Student: The target is the nucleoside diphosphate kinase regulator from Pseudomonadota: MNEIRRDLAPAITLGRADHTKLNALAMAGLERMPDLADRLLEELERAKVVADEKLPEGVVRMGSSITYVTNEGKEQTVTLVYPADADIEAGRVSVMTPIGTALVGLKAGQSITWRDRADRRHKLTVVSVLAPQVA

The starting antibody Fv, with its heavy (H:) and light (L:) chains each numbered sequentially, is: VH: EVQLVQSGAEVKKPGESLKISCKGSGYTFTKHDIGWVRQMPGKGLEWMGIIDPKNSKTRYSPSFQGQVTISADKSITTAYLQWSSLKASDTAMYYCARTAIFNIISYWGQGTLVTVSS VL: DIVMTQTPLSSPVTLGQPASISCRSSQSVVDWLENTRLSWLQQRPGQPPRLLIYDEMNRYSGVPDRFSGSGAGTDFTLKISRVEAEDVGVYYCMQMVSDPYTFGGGTKVEIK

Tutor: All structures and outcomes here are model predictions, untested by experiment.

Student: Does the L:W32N variant hold onto the target as well as the starting design?

Tutor: No, it is predicted to hold on less well. A large aromatic side chain in CDR-L1 becomes a small polar amide. Losing nonpolar surface may be the cost, but neither version has a reliable placement on the target. The starting design remains our reference.

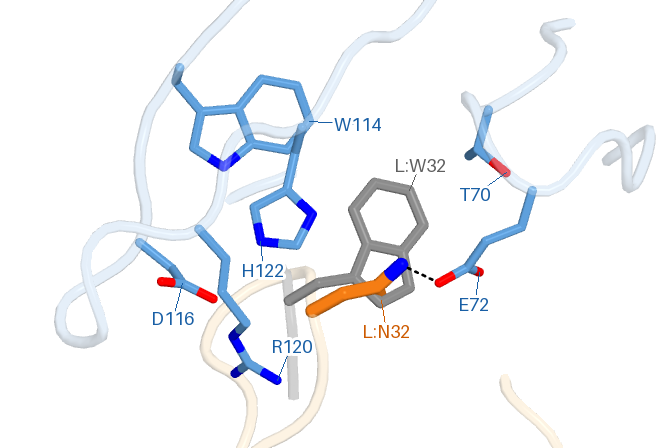
L:W32N, with the old side chain gray, the new one orange and target residues blue, including Thr70, Trp114 and His122. Each close-up shows one of several predicted models, with close polar atoms joined by dashes; some don't hold up in repeat predictions, and the text doesn't count them.

Student: In which direction does binding move with L:Y54H?

Tutor: In neither, by prediction. This framework position keeps a flat, polar ring, which may be why histidine is tolerated. Both binding modes are too uncertain to assign contacts, and the reference stays.

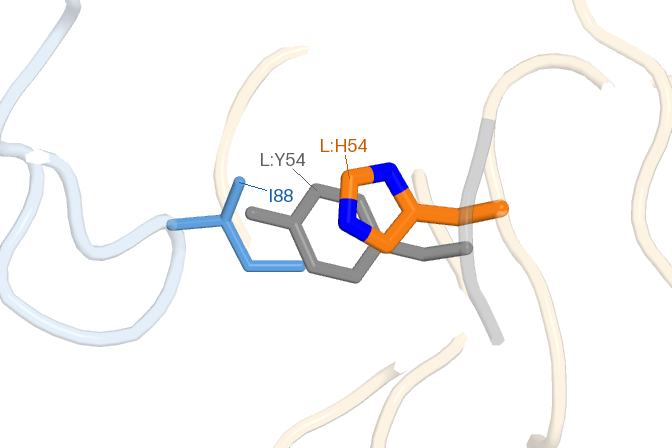
L:Y54H beside target Ile88.

Student: What does H:S106G do to affinity?

Tutor: It leaves predicted affinity about the same. Glycine removes a small hydroxyl-bearing side chain from CDR-H3 and frees the backbone. With no dependable pose for either version, contacts cannot explain the result. Serine stays.

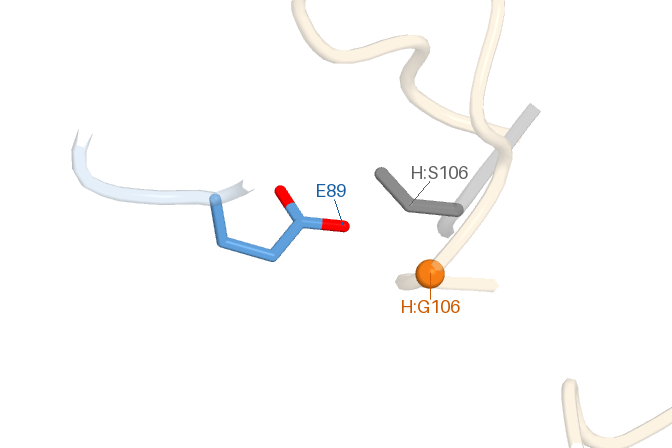
H:S106G beside target Glu89.

Student: Does L:S28E strengthen the binder's hold?

Tutor: No, modelled binding stays roughly where it was. The new CDR-L1 glutamate forms a salt bridge with target Arg117, while the reference has no trustworthy pose to compare. A plausible charge pair need not bring a net gain, and this one is not carried forward.

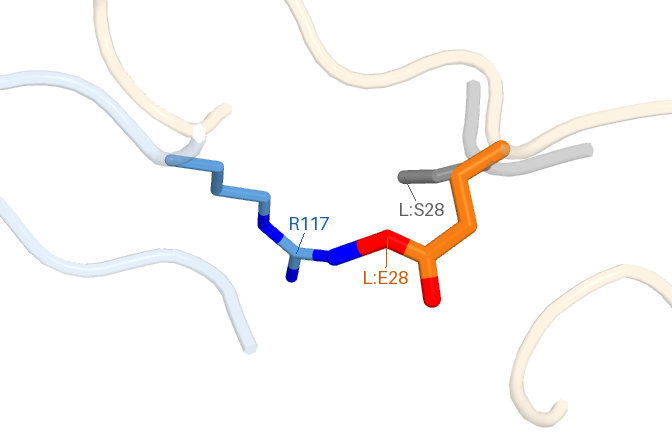
L:S28E beside target Arg117.

Student: Does H:I104T hold on as well as the reference?

Tutor: No, its predicted hold is weaker, so isoleucine stays. Threonine keeps the branched shape at this CDR-H3 position but is smaller and more polar. That suggests hydrophobic bulk matters here, though neither complex is modelled with confidence.

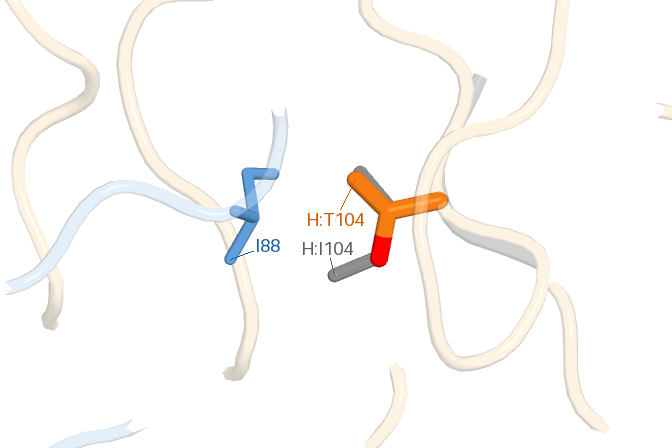
H:I104T beside target Ile88.

Student: Which way does binding go with L:Y54V?

Tutor: Downward, in the prediction. The poses are again unresolved, but since histidine is tolerated and valine is not, this position may prefer a ring to a short, branched side chain. Tyrosine is retained.

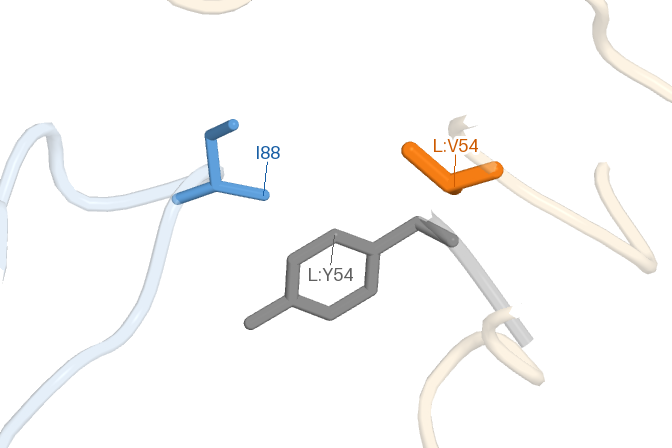
L:Y54V beside target Ile88.

Student: How does L:E34Q affect affinity?

Tutor: Computed affinity hardly moves. Glutamine keeps the size of this CDR-L1 residue while removing its negative charge. Without a settled pose on either side, that says little about the charge's value in a well-formed interface. The reference is unchanged.

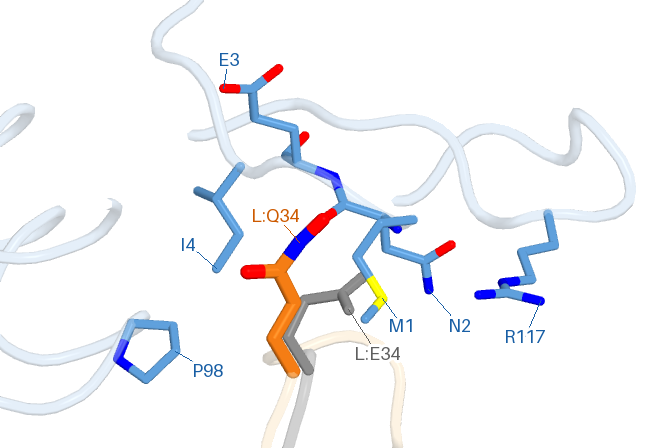
L:E34Q with target residues including Ile4, Pro98 and Arg117.

Student: Does H:R98K strengthen binding?

Tutor: Yes, predicted binding strengthens, and this variant becomes the reference. The arginine version has no reliable pose, whereas H:Lys98 in CDR-H3 makes a salt bridge with target Glu89. Both side chains are positive, so the gain probably comes from geometry: lysine's compact charged tip may fit where arginine's broad one does not.

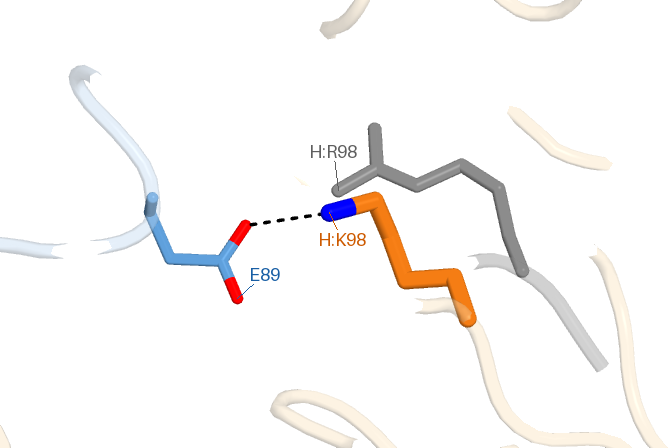
H:R98K beside target Glu89.

Student: With L:W32F added, does the binder hold on as well as before?

Tutor: Yes, about as well, according to the model. Both rings rest against target Thr70, Glu72, Trp114 and His122, and the phenylalanine variant adds a backbone hydrogen bond to that tryptophan. The smaller ring seems sufficient here, but offers no clear advantage and is not kept.

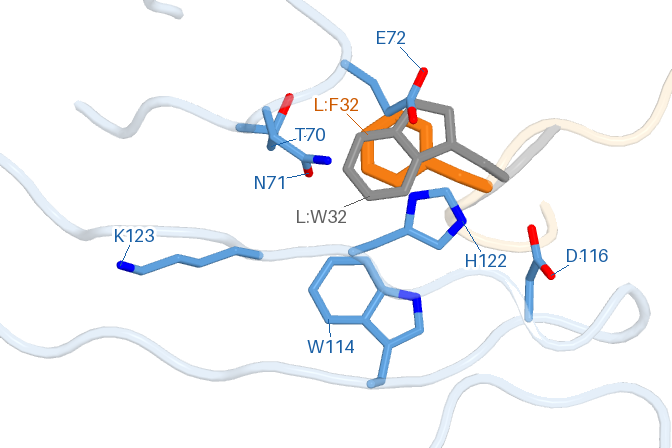
L:W32F with target residues including Thr70, Glu72, Trp114 and His122.

Student: What is the direction of any change with H:F102L?

Tutor: Sharply upward: predicted binding is far better. In CDR-H3, phenylalanine lies against target Val93 and Ile99. Leucine keeps the Ile99 contact and gains a backbone hydrogen bond to target Gln76, while L:Glu34 now meets target Pro98. A smaller, more flexible hydrophobic side chain may let the loops seat better. This is the new reference.

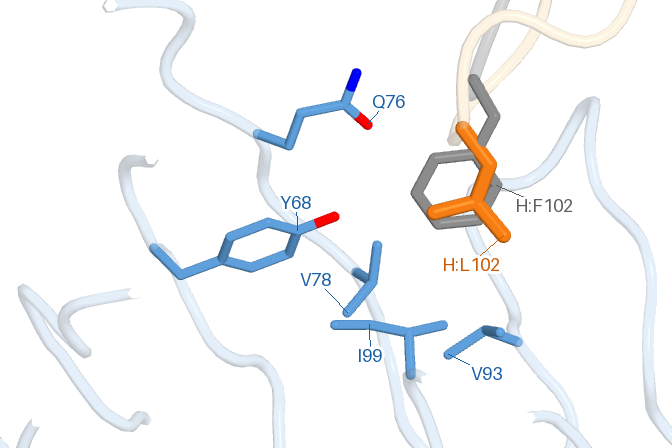
H:F102L with target residues including Gln76, Val93 and Ile99.

Student: What happens to affinity with H:S106Y?

Tutor: Predicted affinity falls steeply. Serine hydrogen-bonds to target Glu89. Tyrosine instead presses against target Ile88 and Glu89, and both that hydrogen bond and the H:Lys98 salt bridge disappear. Since glycine is tolerated at an earlier step, albeit in an uncertain complex, bulk disrupting the charge pair is a likelier cause than the lost hydrogen bond alone. Serine stays.

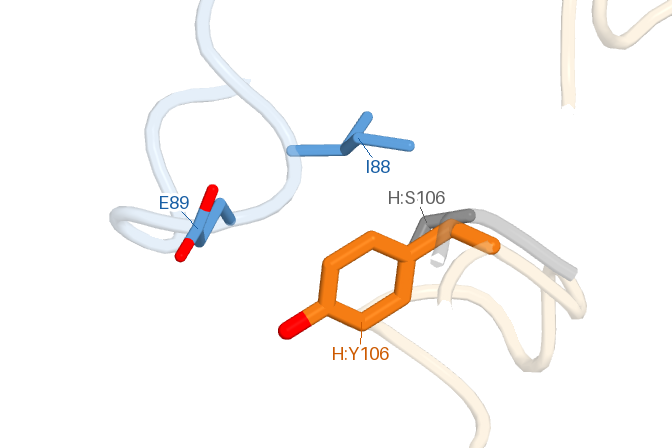
H:S106Y beside target Ile88 and Glu89.

Student: Does L:S61G tighten the hold?

Tutor: No, expected binding is roughly unchanged. This CDR-L2 serine only grazes target Asp87, and glycine makes no lasting contact, so there is apparently little to lose. The substitution is not adopted.

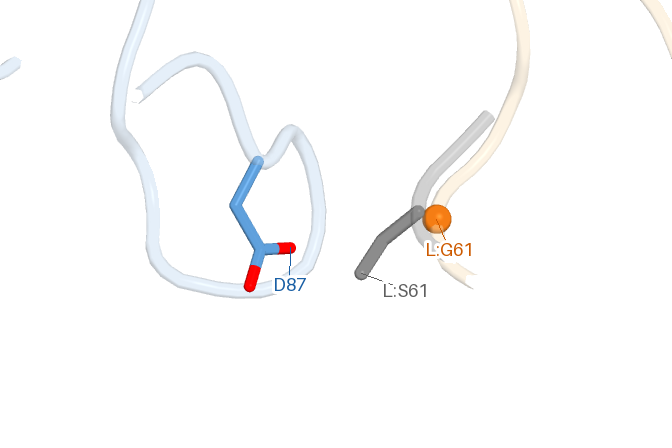
L:S61G beside target Asp87.

Student: Does the H:H32L variant hold on as well as the reference?

Tutor: Yes, and it is predicted to hold on better, so it becomes the reference. Neither histidine nor leucine at this CDR-H1 position consistently touches the target, so direct contacts do not explain the gain. Elsewhere, H:Leu102 picks up target Val93 and L:Val30 picks up target Ile4. Leucine may act indirectly, by adjusting how the loops sit.

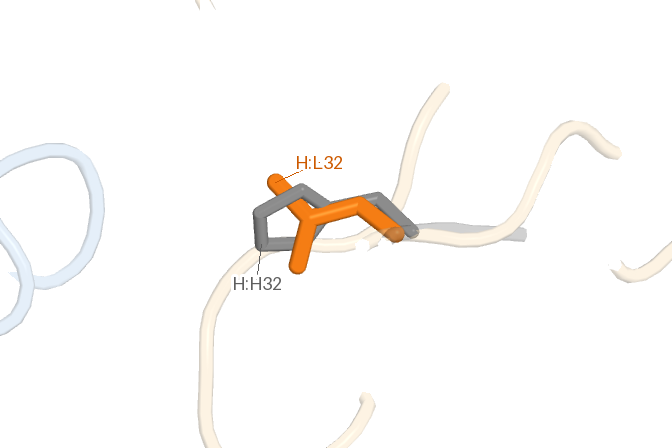
H:H32L, with no target residue near enough to be drawn.

Student: Which way does L:Y60R shift binding?

Tutor: Neither way appreciably, as computed. The CDR-L2 tyrosine packs against target Ile88 and Glu89 and hydrogen-bonds to the latter. Arginine exchanges those contacts for a salt bridge with the same glutamate. The trade appears even, and tyrosine stays.

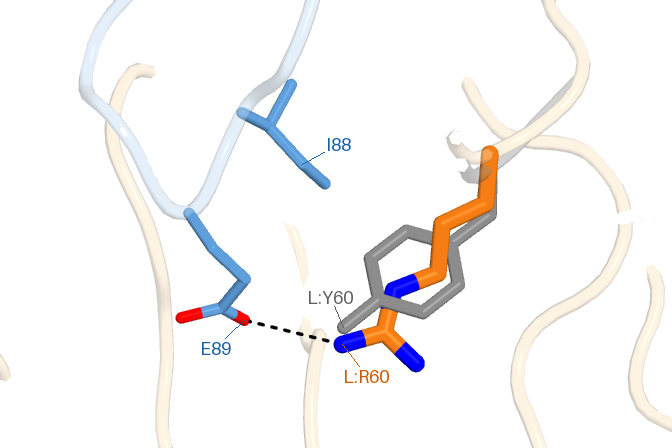
L:Y60R beside target Ile88 and Glu89.

Student: What does L:W32F do to affinity in the current reference?

Tutor: It reduces predicted affinity. Tryptophan covers target Thr70, Trp114 and His122, but phenylalanine now reaches only His122. Its neighbours suffer too: L:Ser28 loses its hydrogen bond to target Arg117, L:Val30 its packing against target Ile4, and L:Glu34 its hydrogen bond to target Trp114. The same substitution is neutral before H:F102L/H:H32L, so CDR-L1 may now sit in a way that depends on the larger ring. Tryptophan is kept.

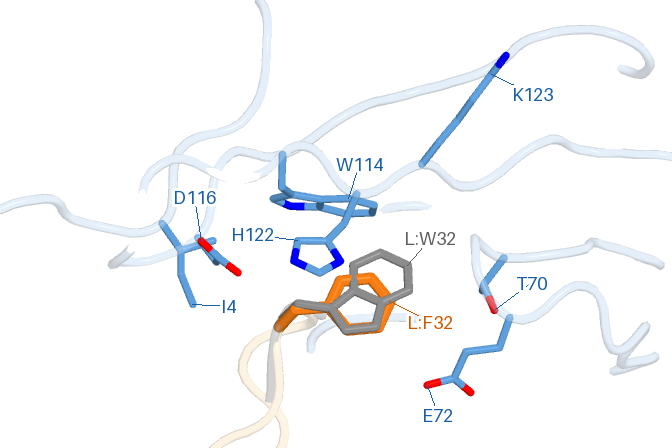
L:W32F with target residues including Ile4, Thr70, Trp114 and His122.

Student: Which design is best overall?

Tutor: The one carrying H:H32L/H:R98K/H:F102L. It is predicted to bind far better than the start, with a confidently modelled interface. Its sequence is: VH: EVQLVQSGAEVKKPGESLKISCKGSGYTFTKLDIGWVRQMPGKGLEWMGIIDPKNSKTRYSPSFQGQVTISADKSITTAYLQWSSLKASDTAMYYCAKTAILNIISYWGQGTLVTVSS VL: DIVMTQTPLSSPVTLGQPASISCRSSQSVVDWLENTRLSWLQQRPGQPPRLLIYDEMNRYSGVPDRFSGSGAGTDFTLKISRVEAEDVGVYYCMQMVSDPYTFGGGTKVEIK

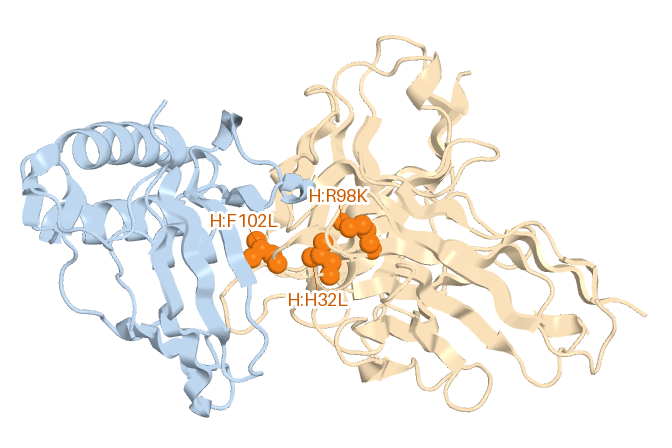
The final complex, with the target pale blue, the binder pale orange and the side chains that differ from the start as orange spheres.

Student: What does this target want from a binder?

Tutor: The predictions favor hydrophobic packing by CDR-H3, bordered by charge pairs. Target Ile88 gathers H:Ala100, H:Ile101 and H:Ile104, along with L:Tyr54 and L:Tyr60. H:Ile101 also reaches target Val78, Gly91 and Val93, while H:Leu102 suits target Val93 and Ile99 and does much better than phenylalanine.

Target Glu89 is best served by lysine at H:98, with a small residue at H:106 and a hydrogen-bond donor, tyrosine or arginine, at L:60. H:Asp33 and H:Asp52 pair with target Lys74, and L:Met57 contacts target Arg32, though no step tests these positions.

In CDR-L1, the models favor the broad ring of L:Trp32 against target Thr70, Trp114 and His122. Around it, L:Leu33 and L:Glu34 also meet target Trp114, L:Glu34 pairs with target Arg39, and L:Ser28 and L:Val30 hydrogen-bond to target Arg117. Away from direct contact, leucine is preferred to histidine at H:32.

The predictions argue against bulk at H:106, arginine at H:98, a smaller polar residue at H:104, valine in place of the ring at L:54, and shrinking L:Trp32 in the final interface.